Q: The target is photosystem reaction center subunit H from a Halobacteriales archaeon, with this sequence: MTDILAQNLIEKGVMRNDGKEMGTLENITVDLQTGKLESIVVRPKEDIVQSDFEGYDKNSEGNFLVPVGLVESVTDNIMVKDIKELMS

The starting binder is this nanobody, numbered sequentially along the chain: QVQLQESGGGLVQAGGSLRLSCAASGSIASIFSMGWYRQAPGKLRELVAAIFRSGYLKYADSVKGRFTISRDNAKNTVYLQMNSLKAEDTAVYYCNALDASGPRPLDYWGQGTQVTVSS

This is the structural model for those sequences.
Amino acid sequence: MTDILAQNLIEKGVMRNDGKEMGTLENITVDLQTGKLESIVVRPKEDIVQSDFEGYDKNSEGNFLVPVGLVESVTDNIMVKDIKELMS
Amino acid sequence: QVQLQESGGGLVQAGGSLRLSCAASGSIASIFSMGWYRQAPGKLRELVAAIFRSGYLKYADSVKGRFTISRDNAKNTVYLQMNSLKAEDTAVYYCNALDASGPRPLDYWGQGTQVTVSS
């Protein structure tokens, strides 16, 4: 399986690969010059523990911007790498 | 492509200080994090400190309180201030930059700079 339909991503949960809930997929950004996916936009869950998600970029609306290189897998949820484990 | 230029290594007595610099050039807009690793002879390369685009900082436990990583965005340069140096800090220090913009993260490495701490 090499493709995922965009509608299958709608409203998927986003989690760190260790199981901590991050939020819900809000949007995806695309580089219009290349047509490549850039980032996923994640709306944080209501009662998020901020210290669990330090290091990810945020936009002006308070949503996380997670570069596609940090997306580990797409299963029942979109799994993203833990920032704290990227460096070792 | 990203090029990393390290400087500031050398010989220093235990208890002394050094400041390492790493200047990044090339396609740097997509760099997600920069940091420092070190490798002593016969040991695996280990993370020392990292600074993320968001401003988040990470340190190895062995250097917390003694080393400080910082960034000058105008110069695209990352610094490692190393204080209270010990013999076990002797290693080759490598600058690293991580580009996470593509589907596979890419690491870029400097050539390394030797730090030697004498007793």

A: All structures here are models, and every effect on binding is an estimate that no experiment has tested.

Q: What do F32G in CDR1 and R53Y in CDR2 do together?

A: They are predicted to destabilize the complex severely. In the starting design, the binder's F32 rests on a hydrophobic patch formed by target P67, L70, I83 and L86, and its R53 makes a salt bridge with target D57. The new design has no reliable docking position. Glycine has no side chain to cover the patch and tyrosine lacks the positive charge, so either mutation could be responsible.

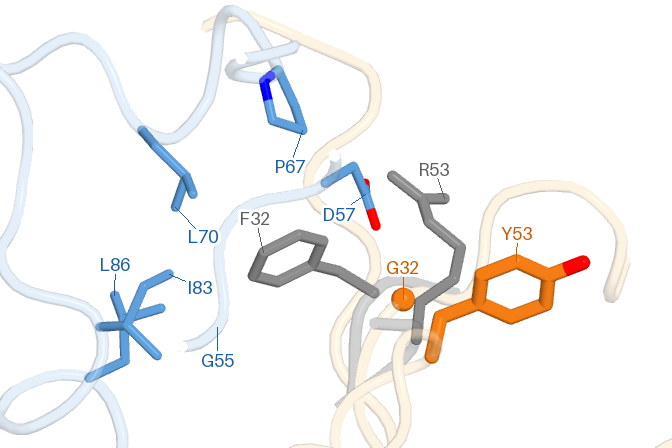
F32G and R53Y, laid onto the earlier pose near target D57, P67, L70, I83 and L86, with old side chains gray, new ones orange and target residues blue. Throughout, dashed lines are the polar contacts of just the one model drawn; a bond that most other predictions lack is treated as absent in the text.

Q: How does S54G in CDR2 compare with the starting design?

A: It is predicted to destabilize the complex. The serine donates a hydrogen bond to the backbone of target G55, in a loop. Glycine bonds to G55 through its own backbone instead, but the binder's Y56 stops packing against that residue. A more flexible CDR2 may sit less snugly on the loop.

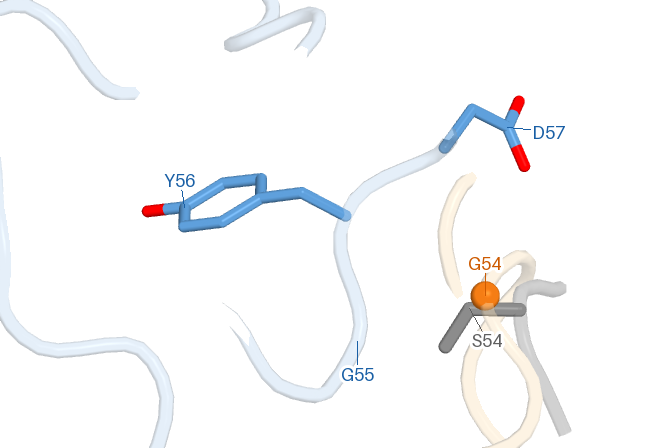
S54G beside target G55, Y56 and D57.

Q: And S54Y at the same position?

A: Strong destabilization is predicted. Tyrosine replaces the serine that bonds to target G55, and the model no longer settles on a convincing pose. It probably cannot reproduce that short-range bond, but without dependable new contacts the size of the loss is unexplained.

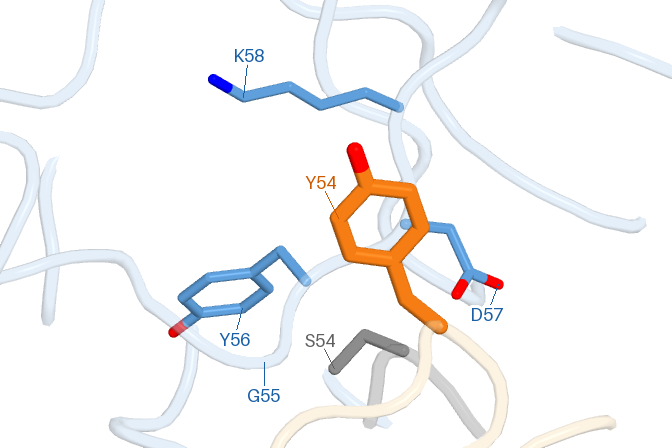
S54Y with target G55, Y56, D57 and K58.

Q: What about combining F52L and S54G in CDR2?

A: The pair is predicted to destabilize the complex. The binder's F52 originally packs against I83 and M87 in the target's C-terminal helix, while its S54 bonds to target G55. With both replaced, the pose is uncertain. Leucine may cover the helix less fully than a ring, but S54G is unfavorable alone, so the cost of F52L is unclear.

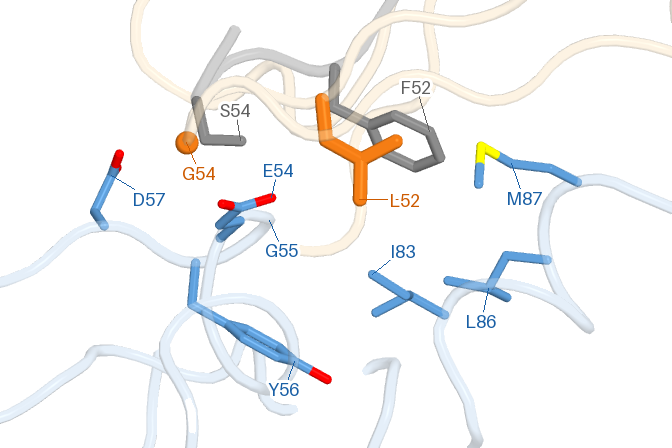
F52L and S54G near target G55, D57, I83 and M87.

Q: What happens with P103V in CDR3?

A: Stability is predicted to stay about the same. Proline only grazes target V68 and G69, and so does valine. Exchanging one compact nonpolar side chain for another seems to matter little at this edge. The starting design remains the incumbent.

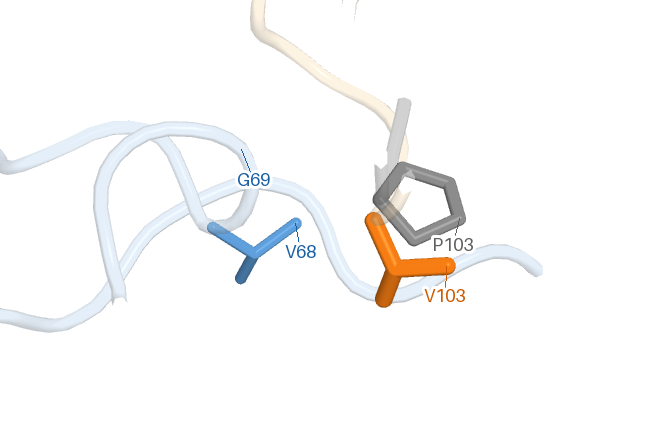
P103V next to target V68 and G69.

Q: Suppose P103V comes with S54D.

A: That design is predicted to destabilize the complex sharply. No trustworthy pose remains to show the old hydrogen bond to target G55 or the light contact with V68 and G69. Since P103V is neutral alone, S54D is the likely cause. It brings a negative charge toward a target loop that already carries E54 and D57, which could repel it.

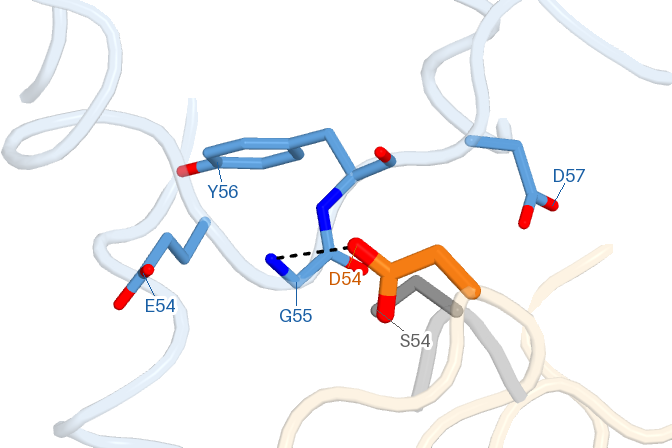
S54D beside target E54, G55, Y56 and D57.

Q: How do A100D and S101R in CDR3 fare?

A: They are predicted to destabilize the complex greatly. The binder's A100 packs against target P67 and L70 and makes a backbone hydrogen bond with G69, while its S101 just brushes target L37, E38 and V68. After the mutations, the binder cannot be placed with confidence. Burying aspartate against nonpolar residues would be costly, although the arginine may also contribute.

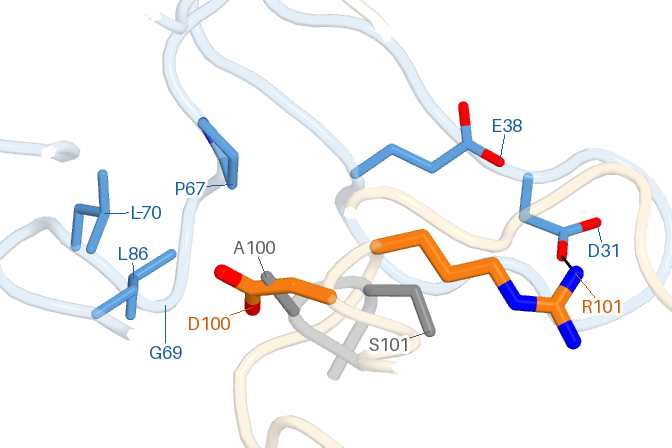
A100D and S101R near target E38, P67, G69 and L70.

Q: What is the effect of G102R with D107H, also in CDR3?

A: Together they are predicted to stabilize the complex, and this design becomes the incumbent. Arginine keeps the backbone hydrogen bond that glycine made with target G69. Histidine bonds to the backbone of target L86, where aspartate had no steady contact.

Elsewhere on the binder, framework Y37 gains a hydrogen bond to the backbone of target M87, P103 packs on target V68, and P105 packs on target L86. Binder A50 loses its packing on M87, and binder K58 its bond to the backbone of target K84. The loop may be settling into a better fit, but neither mutation can be credited alone.

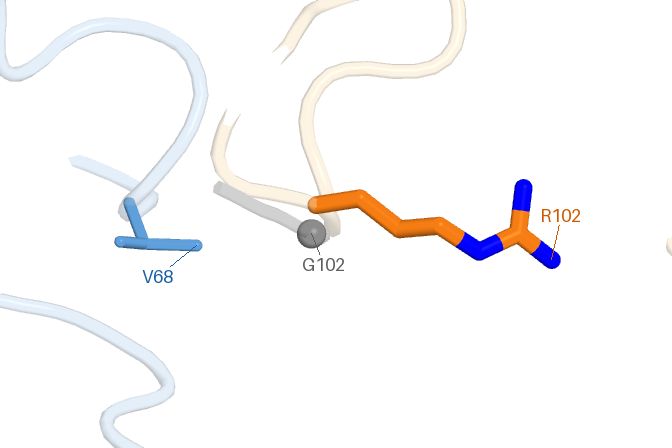
G102R with target V68.

Q: Starting from that incumbent, what do A100P and the reversion R102G do?

A: The prediction is that they destabilize the complex. Proline still packs on target P67 and L70, but alanine's backbone hydrogen bond to G69 is gone, plausibly because proline has no amide hydrogen to donate. Position 102 also loses its bond to G69, and the recent contacts of binder Y37 with the M87 backbone and binder P103 with V68 disappear. This suggests that backbone pairing with G69 helps anchor CDR3.

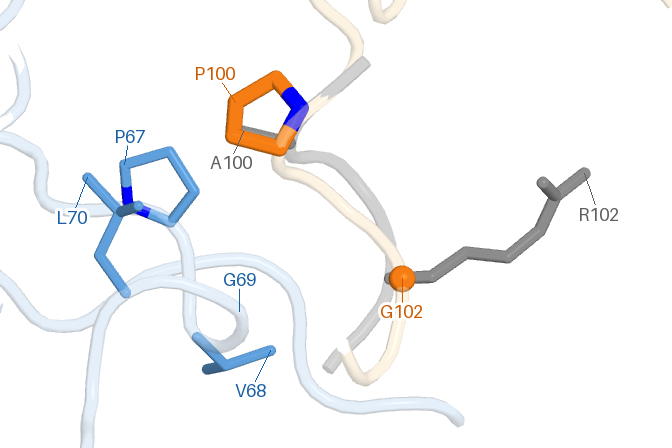
A100P and R102G near target P67, V68, G69 and L70.

Q: What about A100L alone?

A: Leucine is predicted to stabilize the complex, so it joins R102 and H107 in a new incumbent. It preserves alanine's backbone bond to target G69 and its packing on P67 and L70, and now packs against G69 too. Binder F32 gives up contact with L70, and binder P105 with G69. The larger nonpolar side chain appears to take over that surface and fill it better.

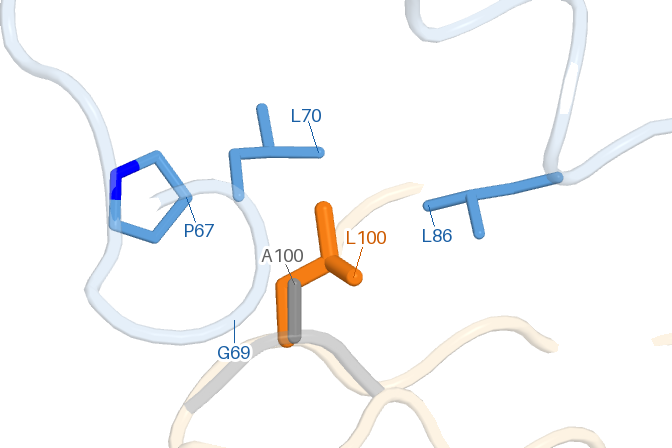
A100L with target P67, G69, L70 and L86.

Q: And changing that leucine, with L100Y?

A: Here the complex is predicted to be heavily destabilized. Tyrosine touches the same target residues, also reaches L86, and has a hydrogen bond to the backbone of G69. However, leucine's backbone-to-backbone bond with G69 is lost, as is that of binder R102.

CDR2 shifts too. Its F52 and Y56 pick up target K84 and its S54 bonds to target D57, while F52 leaves target G55 and Y56 loses a bond to target E54. The ring is probably too large for this site and displaces the binder.

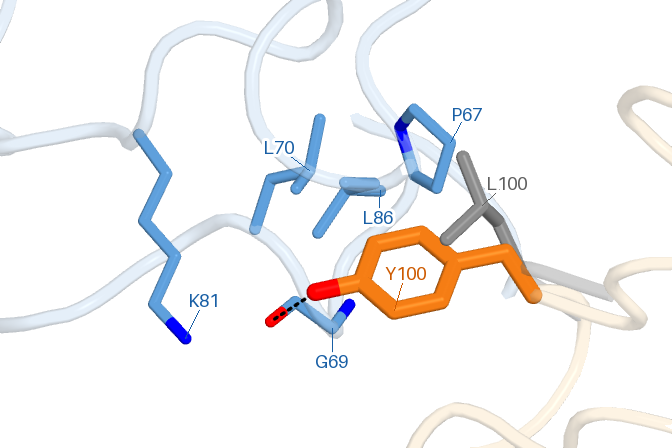
L100Y with target P67, G69, L70, K81 and L86.

Q: Back in CDR2, how do S54F and K58E affect the incumbent?

A: They are predicted to stabilize the complex, and both are carried forward. In the previous incumbent, binder S54 only skims target G55 and D57, whereas phenylalanine lies against target G55, Y56 and D57. Binder position 58 remains peripheral, with lysine near target K84 and M87 and glutamate near K84 alone. The salt bridge from binder R53 to D57 is lost.

The added packing may outweigh that loss, and a negative charge near K84 could help, but the two effects are not separated. The contrast with S54Y could reflect tyrosine's hydroxyl, the accompanying K58E or the altered CDR3, so ring size alone does not explain that earlier result.

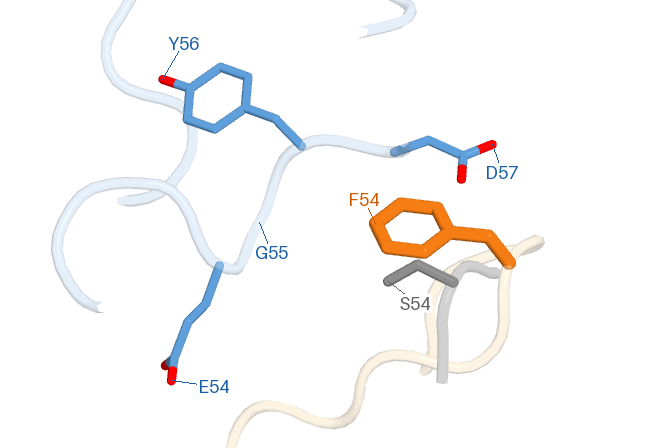
S54F beside target E54, G55, Y56 and D57.

Q: What follows from F52T with E58V?

A: A large destabilization is predicted. The binder's F52 spans target G55, I83 and M87, while threonine makes only slight contact with M87. Position 58 trades a glancing contact with target K84 for one with M87. Losing the ring between the target's loop and helix is the likelier cause, though removing the charge may add to it.

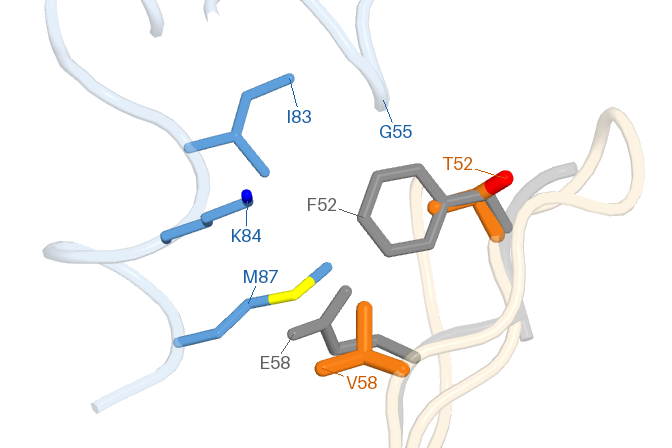
F52T and E58V near target G55, I83, K84 and M87.

Q: How does P105Y in CDR3 turn out?

A: It is predicted to destabilize the complex substantially. Both proline and tyrosine pack against target K81 and L86, so the contacts do not explain the difference. Proline's restricted backbone may hold CDR3 in a shape that fits.

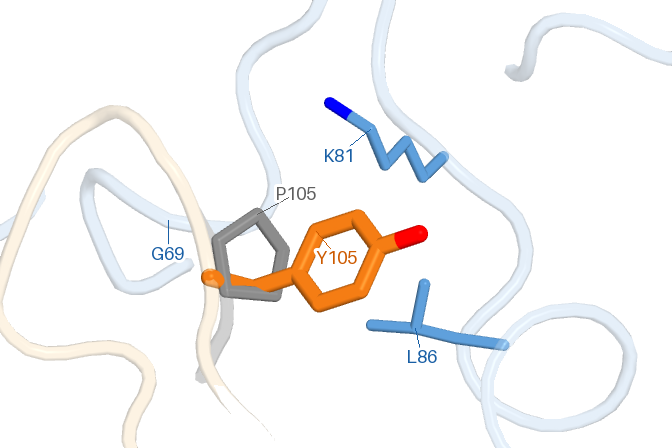
P105Y with target G69, K81 and L86.

Q: What does P103R do?

A: Arginine there is predicted to destabilize the complex strongly. Proline lightly touches target V68, G69 and K81, and arginine just V68 and G69, a change too small to account for the result. Valine is tolerated in the starting design, so arginine's length or charge, perhaps beside binder R102, is a more plausible problem than the loss of proline.

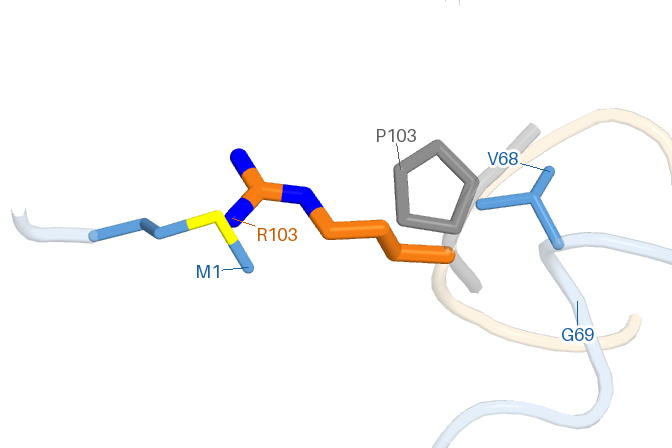
P103R near target M1, V68 and G69.

Q: And P105D?

A: This mutation is also predicted to destabilize the complex severely. Aspartate keeps contact with target L86 and turns proline's packing on K81 into a salt bridge. That pairing evidently does not compensate for what is lost. With tyrosine also unfavorable, proline's compact, rigid ring seems to be what this position needs.

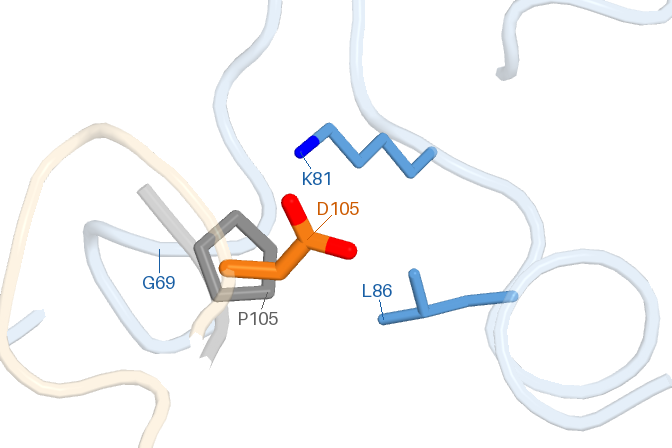
P105D with target G69, K81 and L86.

Q: Which design is best overall?

A: The incumbent carrying S54F, K58E, A100L, G102R and D107H. It has a confidently modeled interface and is predicted to form a far more stable complex than the starting design. Its sequence is: QVQLQESGGGLVQAGGSLRLSCAASGSIASIFSMGWYRQAPGKLRELVAAIFRFGYLEYADSVKGRFTISRDNAKNTVYLQMNSLKAEDTAVYYCNALDLSRPRPLHYWGQGTQVTVSS

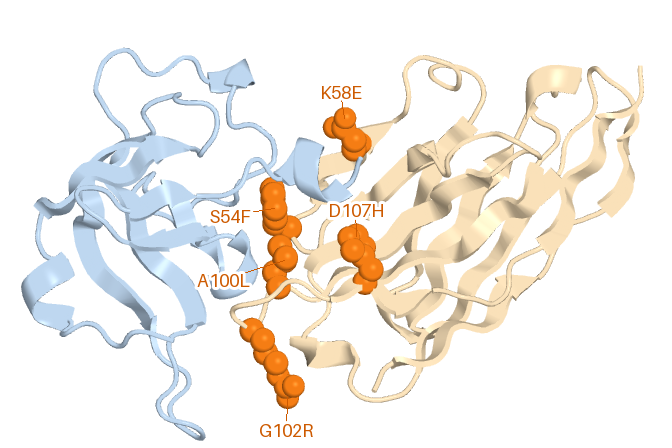
The final complex, with the target pale blue, the binder pale orange and side chains that differ from the start as orange spheres.

Q: What does this target want from a binder?

A: The predictions favor nonpolar cover over target P67, L70, I83, L86 and M87. On the binder, that means aromatic rings at F32 and F52, a medium aliphatic side chain at L100, and proline at 105, with framework Y37 and L47 against M87. They also favor backbone hydrogen bonds from binder positions 100 and 102 to target G69, and packing of binder F54 and Y56 on the target loop from E54 to D57. R102, H107 and E58 belong to favorable pairs of mutations, but their individual value is unresolved.

The predictions argue against shrinking binder residues 32 or 52, or placing proline or aspartate at 100, though these changes all come with a second mutation. They also disfavor tyrosine at 100, arginine at 103, tyrosine or aspartate at 105 and, in the starting design, glycine, tyrosine or aspartate at 54. Close nonpolar fit and intact backbone pairing appear to count for more here than an added salt bridge.